Client: A phenylalanine on a strand of the Streptococcus YopX protein lies amid the acidic and aromatic residues facing this minibinder. What does such a site want?

Target: MMLKIRVFAKELSKMFWPEDIVYIDYRDKTVTVRGCQHLDCDTCHDEYSWEKCEIMRFTDVLDNSEPRKEIFEGDVVKTTRFVGRADETGGYYEYDKELIGVVKKLEGTWVIDTGNDAVPLWSEIEENEVMGNIYENQEYLKNRGN

Starting binder: GRREEEEVLRAFAEVLAKLKNPEAKRMFEGMKERIEEFFRLKESREGSPKELSERMRQVAEDFLRELRLRGVSHADVKIVRRFMVNVIKVLARN

This is the structural model for those sequences.
């Protein structure tokens, strides 16, 4: 029911967004997208096998930006976490820590995978911001989990 | 301190005035006494900054969750979240 996907066509290096998706064929394992950029054309469809594309699910979570962005599988998300630290004098303080990670599903739960850790995608306190995704912004793959 | 508490309570009133959802306003009004209690505990040293900030973090998590479950808008929840994070940071200060 809440199935919303985006599709990255590897051969074209092109992202097709939900509004471009016509249908998914589970029997033939293909996805059909609008084949031309003319909004008036309803008959130009392109078909890709699942092997030749990356299919990414919408997580049902929006980020905290204005306006809010939909968070998809494979998105690169900056999460602002609030962490505490004891200092050497016996004092204590809390500060904002920004982490960047890739959204994926781990053991049935959407997480932000920072490379060193996986944190829950949704938190009532922490804030998330979509920065890009691993298919259009590959530089993030090198810097995960710094 | 008393100065920090006064600044927090001023911010509290500003947030209350900004909230649009009447139910969220009523729920948030109830948070004032809770916040005042935490500052009293901090001033009397009846809890360490770490203990008080950790307890307030749990209060904020529960409160924000309840606002969301009651259908309060994202804009109102965001305003409250930012305020509660600031309260937590203030309580954590030595």
């Amino acid at each position: 029911m809440m199935l919303k996907i985006r599709v990255f066509a590897k051969e074209l290096s092109k992202m097709f967004w939900p509004e471009d998706i016509v249908y998914i064929d589970y029997r033939d394992k293909t996805v059909t997208v609008r084949g031309c950029q003319h909004l008036d054309c309803d008959t130009c469809h392109d078909e890709y096998s699942w092997e030749k594309c990356e299919i990414m699910r919408f997580t049902d979570v929006l980020d905290n930006s204005e306006p809010r962005k939909e968070i998809f599988e494979g998105d690169v998300v900056k999460t602002t976490r609030f962490v505490g630290r004891a200092d050497e004098t016996g004092g204590y303080y809390e500060y904002d820590k920004e982490l960047i990670g890739v959204v994926k599903k781990l053991e049935g739960t959407w997480v932000i995978d920072t490379g060193n850790d996986a944190v829950p995608l949704w938190s009532e306190i922490e804030e998330n911001e979509v920065m890009g995704n691993i298919y259009e912004n590959q530089e993030y793959l090198k810097n995960r989990g710094n | 301190g008393r100065r920090e508490e006064e600044e927090v309570l001023r911010a509290f009133a500003e947030v209350l005035a900004k909230l649009k959802n009447p139910e969220a306003k009523r729920m948030f009004e109830g948070m004032k006494e809770r916040i005042e209690e935490f500052f009293r505990l901090k001033e009397s040293r009846e809890g360490s900054p770490k203990e008080l900030s950790e307890r307030m973090r749990q209060v904020a998590e529960d409160f924000l969750r309840e606002l969301r479950l009651r259908g309060v808008s994202h804009a109102d929840v965001k305003i409250v979240r930012r305020f509660m994070v600031n309260v937590i940071k203030v309580l954590a200060r030595n």

Consultant: That is target Phe82. Binder helices 3 and 4 cover it, along with the target's strand from Gly91 to Asp96 and its stretch from Trp122 to Glu127. None of these binders has been made or assayed; all structures and outcomes are computed.

Client: The first candidate has V77L and V85K, both in helix 4. Binder Val77 has no lasting target contact, while Val85 rests on target Phe82. Would this variant lose grip?

Consultant: No, its predicted grip tightens, making it the running best. Lys85 keeps target Phe82, reaches Ile125 and forms a salt bridge with Asp96. Lysine probably suits this spot by laying a carbon stem on the ring and a charge beside the acid, though Leu77, still off the interface, may contribute.

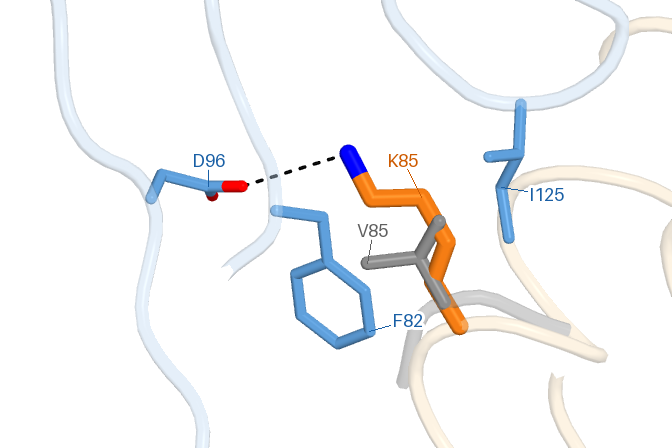
V85K, with the old side chain gray, the new one orange, and target Phe82, Asp96 and Ile125 blue. Only one of the repeated predictions is pictured each time, with dashes for its possible hydrogen bonds; a bond that most other predictions lack is treated as absent in the text.

Client: What happens to binding with L64G and K85T? Binder Leu64, in helix 3, leans on target Glu124, and Lys85 has those three partners.

Consultant: Predicted binding gets much weaker, and no reliable arrangement emerges. Glycine may loosen the helix, and threonine cannot replace lysine's reach or charge.

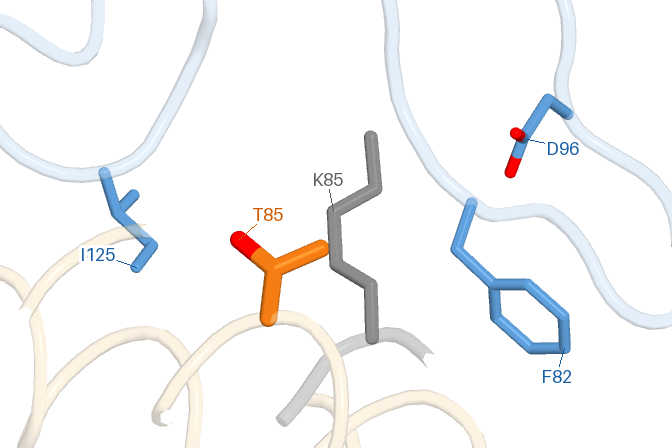
K85T beside target Phe82, Asp96 and Ile125.

Client: Suppose someone swapped in E43R, off the interface in helix 2, and K85V, replacing the lysine that bridges to target Asp96. An upgrade?

Consultant: No, a predicted downgrade. Arg43 finds no partner, and Val85 touches only target Phe82. Since Leu77 is still present, this points to the lysine as the likely source of the earlier gain.

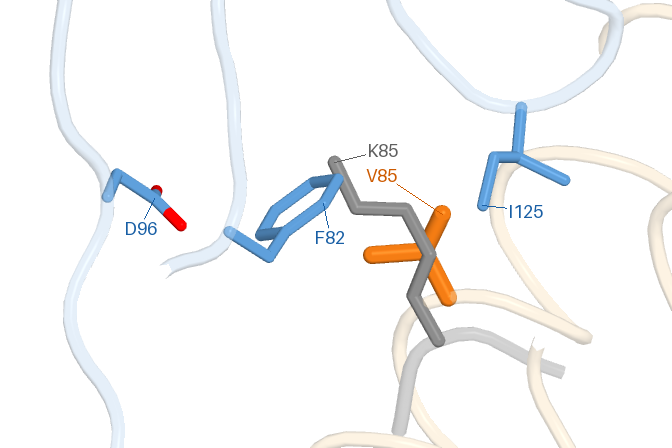
K85V beside target Phe82, Asp96 and Ile125.

Client: Binder Arg65, in helix 3, pairs with target Glu124. Lys89, in helix 4, lies on target Phe82 and pairs with Asp96. Rate R65Y with K89L as positive, negative or null for affinity.

Consultant: Strongly negative, by prediction. Tyr65 still touches target Glu124, and Leu89 meets target Phe82 and Glu94, but both salt bridges vanish. Packing alone seems a poor substitute on this acidic surface.

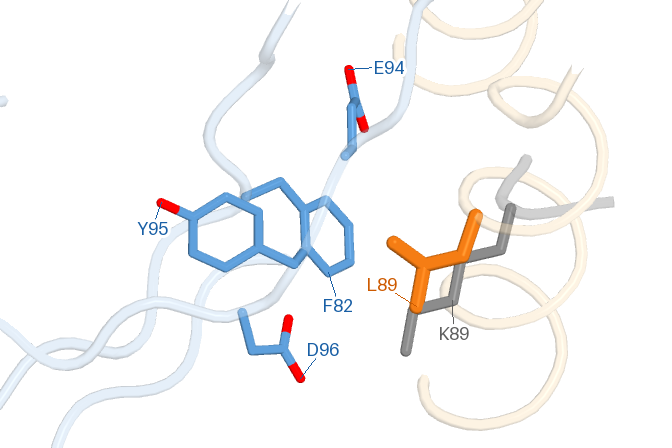
K89L near target Phe82, Glu94, Tyr95 and Asp96.

Client: Binder Ala92, ending helix 4, nestles against target Tyr92, Tyr93 and Glu94, while Arg93 in the following loop grazes target Tyr92. Would an A92F, R93W variant lose grip?

Consultant: Yes, its modelled grip loosens. Phe92 gains a backbone hydrogen bond with target Glu94 but loses Tyr93, and Trp93 only brushes the strand. The added rings apparently find little to bury themselves against.

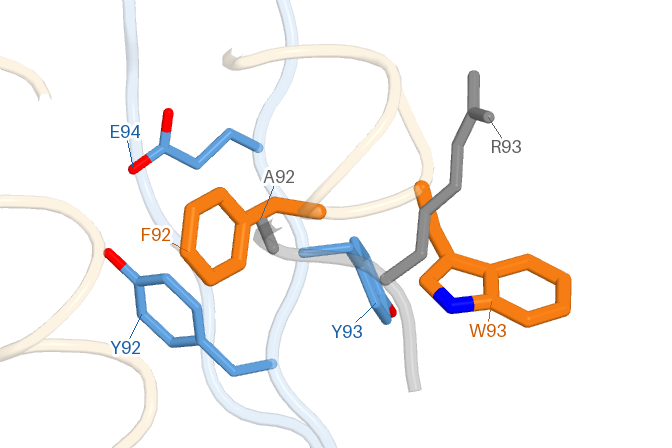
A92F and R93W beside target Tyr92, Tyr93 and Glu94.

Client: What if we go with H74E and K85V? Binder His74, in helix 4, hydrogen-bonds to target Arg68, and Lys85 holds target Asp96.

Consultant: Computed binding gets far weaker. Glu74 forms a salt bridge with target Arg68, but position 85 loses its own and the binder shifts. The new pair seemingly cannot compensate.

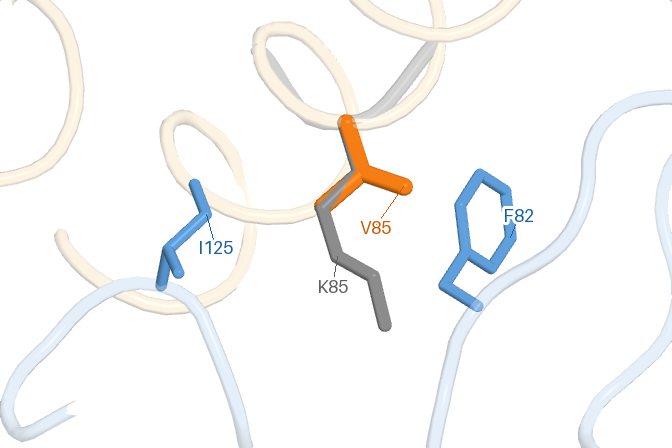
K85V near target Phe82 and Ile125, with the old binder laid onto the new pose.

Client: Binder Ser53, in helix 3, hydrogen-bonds to target Glu94, and Lys89 pairs with target Asp96. Would S53N with K89D be an upgrade?

Consultant: No, a large predicted downgrade. The binder moves, Asn53 holds nothing, and Asp89 only skims target Phe82 and Val83. Repulsion from target Asp96 is plausible, compounded by the lost hydrogen bond.

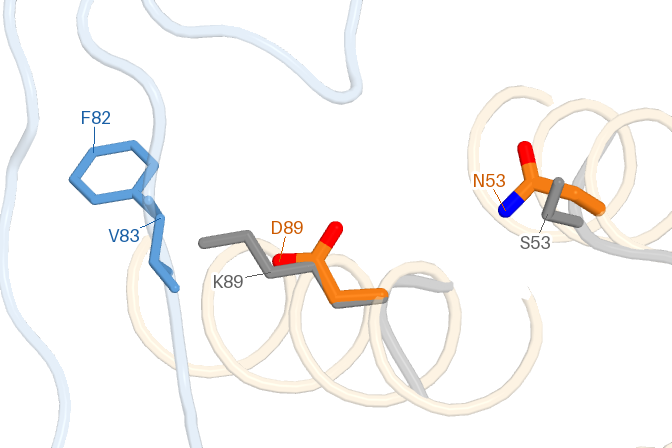
K89D and S53N near target Phe82 and Val83, with the old binder laid onto the new pose.

Client: Rate H74W with A92W for affinity. Binder His74 meets target Arg68, and Ala92 sits against the target's tyrosine-bearing strand.

Consultant: Null, most likely, in the prediction, so the running best stands. Trp74 touches target Asn64 and Arg68 without the hydrogen bond, and Trp92 touches target Tyr92 and Tyr93. Bulk appears tolerated, though opposing effects could cancel.

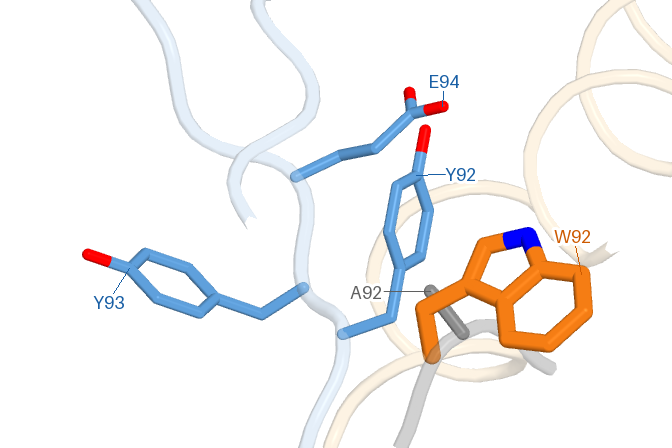
A92W beside target Tyr92, Tyr93 and Glu94.

Client: In helix 3, binder Lys50 lies against target Tyr92. Arg57 rests on target Phe82, hydrogen-bonds to its backbone and pairs with Glu126. Would K50V with R57I loosen the grip?

Consultant: Yes, it is expected to loosen. Val50 and Ile57 keep their aromatic partners, but the hydrogen bond and salt bridge go, and the pose changes. Arginine's polar tip probably helps position the helix.

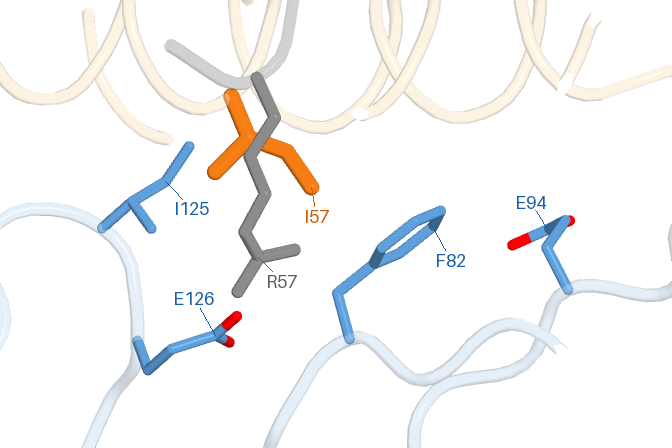
R57I among target Phe82, Glu94, Ile125 and Glu126.

Client: What happens with E61K and A92L? Binder Glu61, in helix 3, touches target Ile125, and Ala92 meets the target's tyrosines.

Consultant: Predicted binding falls sharply, with no dependable pose to explain why. Tryptophan is tolerated at binder position 92, so size alone is an unlikely cause. Lys61 might repel nearby binder arginines.

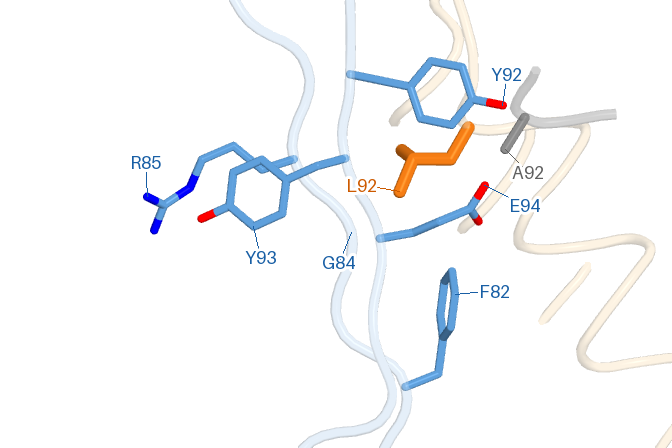
A92L with target Phe82, Gly84, Arg85, Tyr92, Tyr93 and Glu94.

Client: Suppose K50L and K89W replace the lysine on target Tyr92 and the one spanning target Phe82 and Asp96. An upgrade?

Consultant: No, a computed downgrade. Leu50 and Trp89 keep the aromatic contacts, but position 89 loses its salt bridge and the binder slides. That position again seems to want a positive charge.

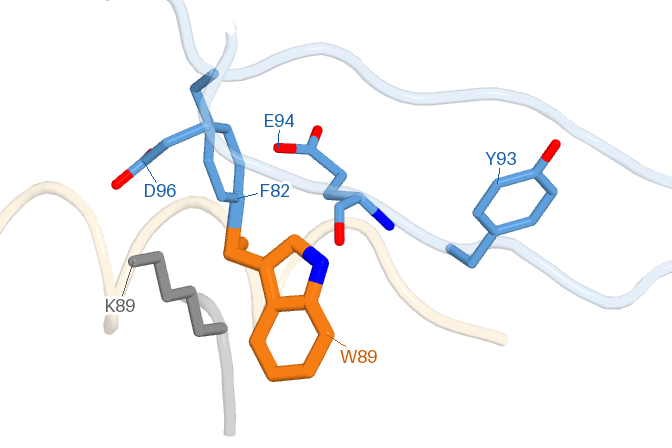
K89W near target Phe82, Tyr93, Glu94 and Asp96.

Client: How would you rate A17G with M56A? Neither binder Ala17, in helix 1, nor Met56, in helix 3, steadily touches the target.

Consultant: Positive for predicted affinity, and both edits join the running best. Neither new residue engages the target, so contacts don't explain the gain.

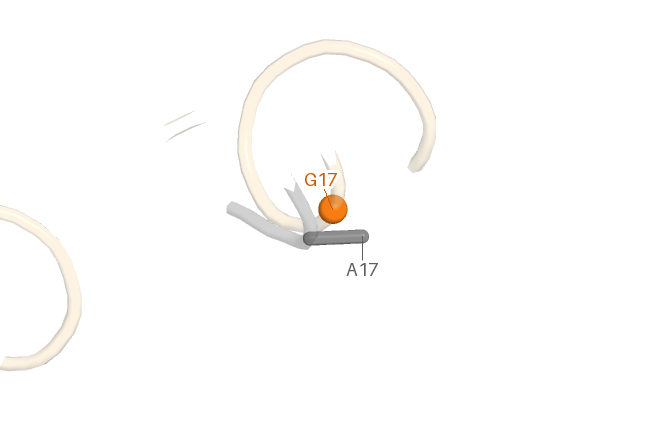
A17G, with no target residue close enough to draw.

Client: Would a K50E, R82K variant lose grip? Binder Lys50 rests on target Tyr92, while Arg82, in helix 4, has no stable target partner in the running best.

Consultant: Yes, its predicted grip loosens. Glu50 still touches target Tyr92 and Lys82 stays unengaged, so the contacts offer no reason. An extra negative charge may be unwelcome near an acidic site.

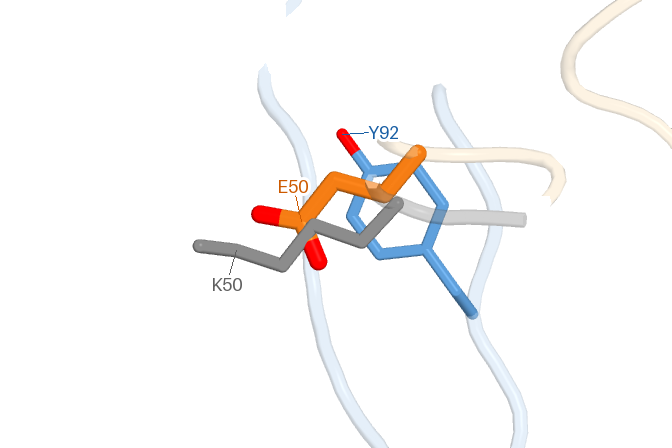
K50E beside target Tyr92.

Client: Binder Arg81, in helix 4, hydrogen-bonds to the backbone of target Glu124, lies against Ile125 and pairs with Glu127. Ala92 touches target Tyr92 and Tyr93. What happens with R81A and A92D?

Consultant: Modelled binding gets much weaker. Ala81 scarcely reaches target Ile125, Asp92 leaves the tyrosines, and the binder repositions. Losing arginine's network and putting an acid near target Glu94 could each be costly.

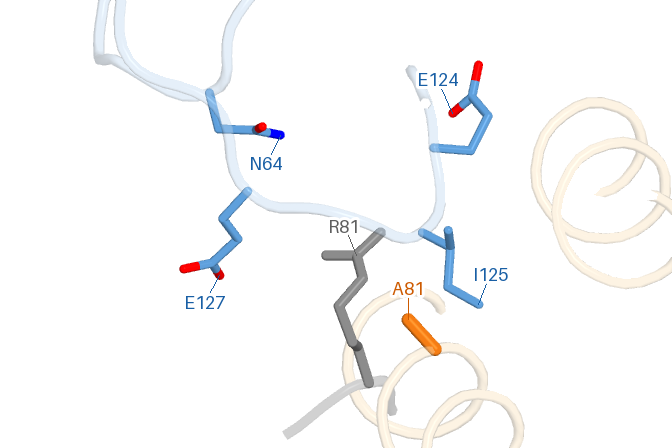
R81A with target Asn64, Glu124, Ile125 and Glu127.

Client: Binder Leu64 and Arg65 both press against target Glu124. Would swapping in L64Y and R65H be an upgrade?

Consultant: No, a steep predicted downgrade, leaving the binder's placement uncertain. Two rigid rings may fit this target loop poorly.

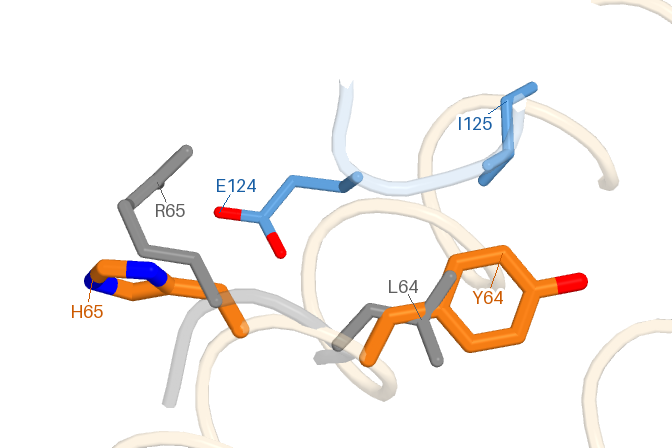
L64Y and R65H beside target Glu124 and Ile125.

Client: Rate L64H with R68H. Leu64 touches target Glu124, and the binder's own Arg68, in helix 3, lies on target Trp122 and pairs with Glu124.

Consultant: Strongly negative for computed affinity, again without a trustworthy pose. Histidine is more polar than leucine, and shorter than arginine and mostly uncharged, so it probably replaces neither.

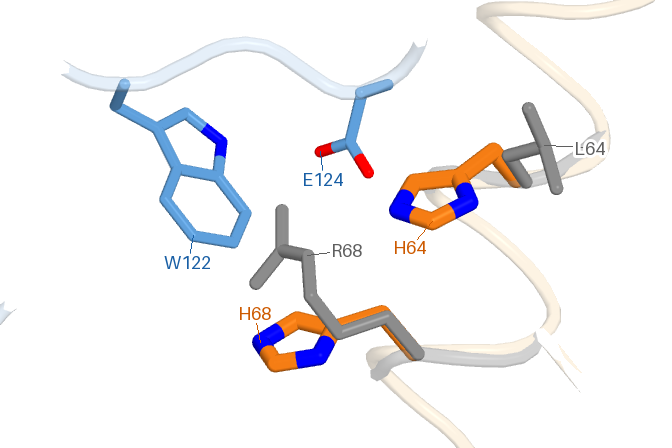
R68H and L64H near target Trp122 and Glu124, with the variant laid onto the earlier pose.

Client: If L64Y and R68K replaced those same residues facing target Trp122 and Glu124, would the binder lose grip?

Consultant: Yes, its expected grip loosens greatly, and no convincing placement appears. Keeping the charge is not enough here. Every candidate replacing Leu64 fares badly, suggesting that its shape matters, although each carries a second edit.

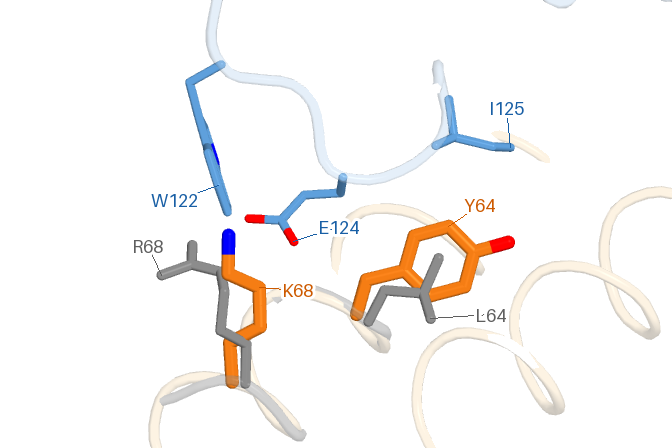
R68K and L64Y near target Trp122, Glu124 and Ile125, with the variant laid onto the earlier pose.

Client: What happens with F38L and K89R? Binder Phe38, in helix 2, is off the interface, and in the running best Lys89 now touches only target Phe82.

Consultant: Predicted binding improves, and both edits are kept. Arg89 stays on target Phe82 and restores the Asp96 bridge, perhaps through its longer reach and broader charged tip. Binder Pro49 and Ser53 gain target Tyr92, while Ala92 loses target Tyr93. Leu38 makes no target contact but may help indirectly.

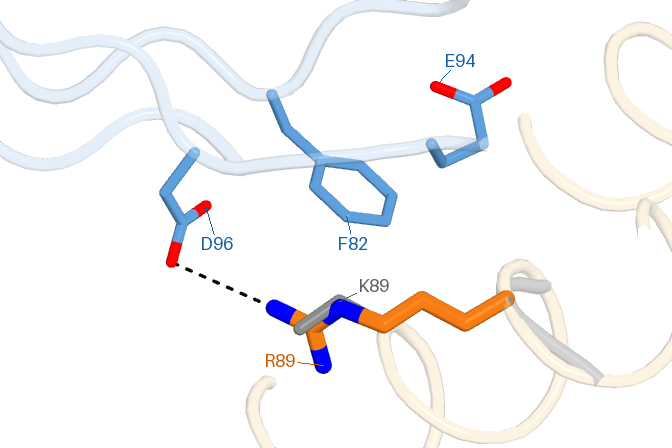
K89R beside target Phe82, Glu94 and Asp96.

Client: Which design is best overall?

Consultant: That one, carrying A17G, F38L, M56A, V77L, V85K and K89R. It is predicted to bind far better than the start, with a confidently modelled interface.

Final binder: GRREEEEVLRAFAEVLGKLKNPEAKRMFEGMKERIEELFRLKESREGSPKELSERARQVAEDFLRELRLRGVSHADLKIVRRFMKNVIRVLARN

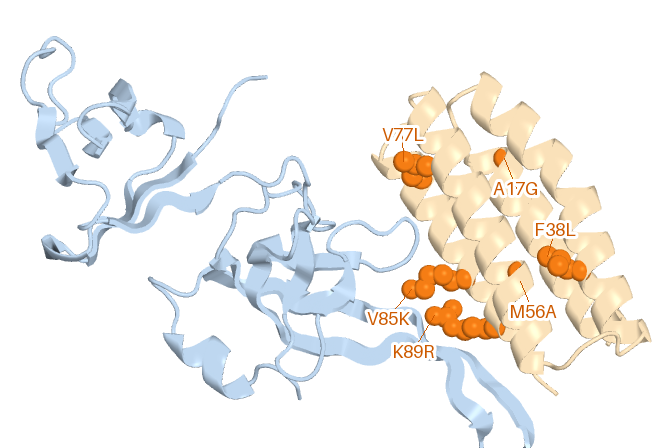
The final complex, with the target pale blue, the binder pale orange and side chains differing from the start as orange spheres.

Client: So what does this target want from a binder?

Consultant: The predictions favor long, positive side chains that lie across a hydrophobic residue and end at an acid. Binder Lys85 and Arg89 do this with target Phe82 and Asp96, Arg57 with target Phe82, Glu94 and Glu126, Arg81 with target Ile125 and Glu127, and binder Arg68 with target Trp122 and Glu124. They also favor keeping binder Leu64 and Arg65 against target Glu124, Glu61 on target Ile125, and Ser53 bonded to target Glu94. Alanine suffices at binder position 92.

They disfavor trading those salt bridges for purely hydrophobic contacts, introducing acids at binder positions 50, 89 or 92, and putting glycine or a ring at 64. Because the edits come in pairs, each single-position preference remains an inference.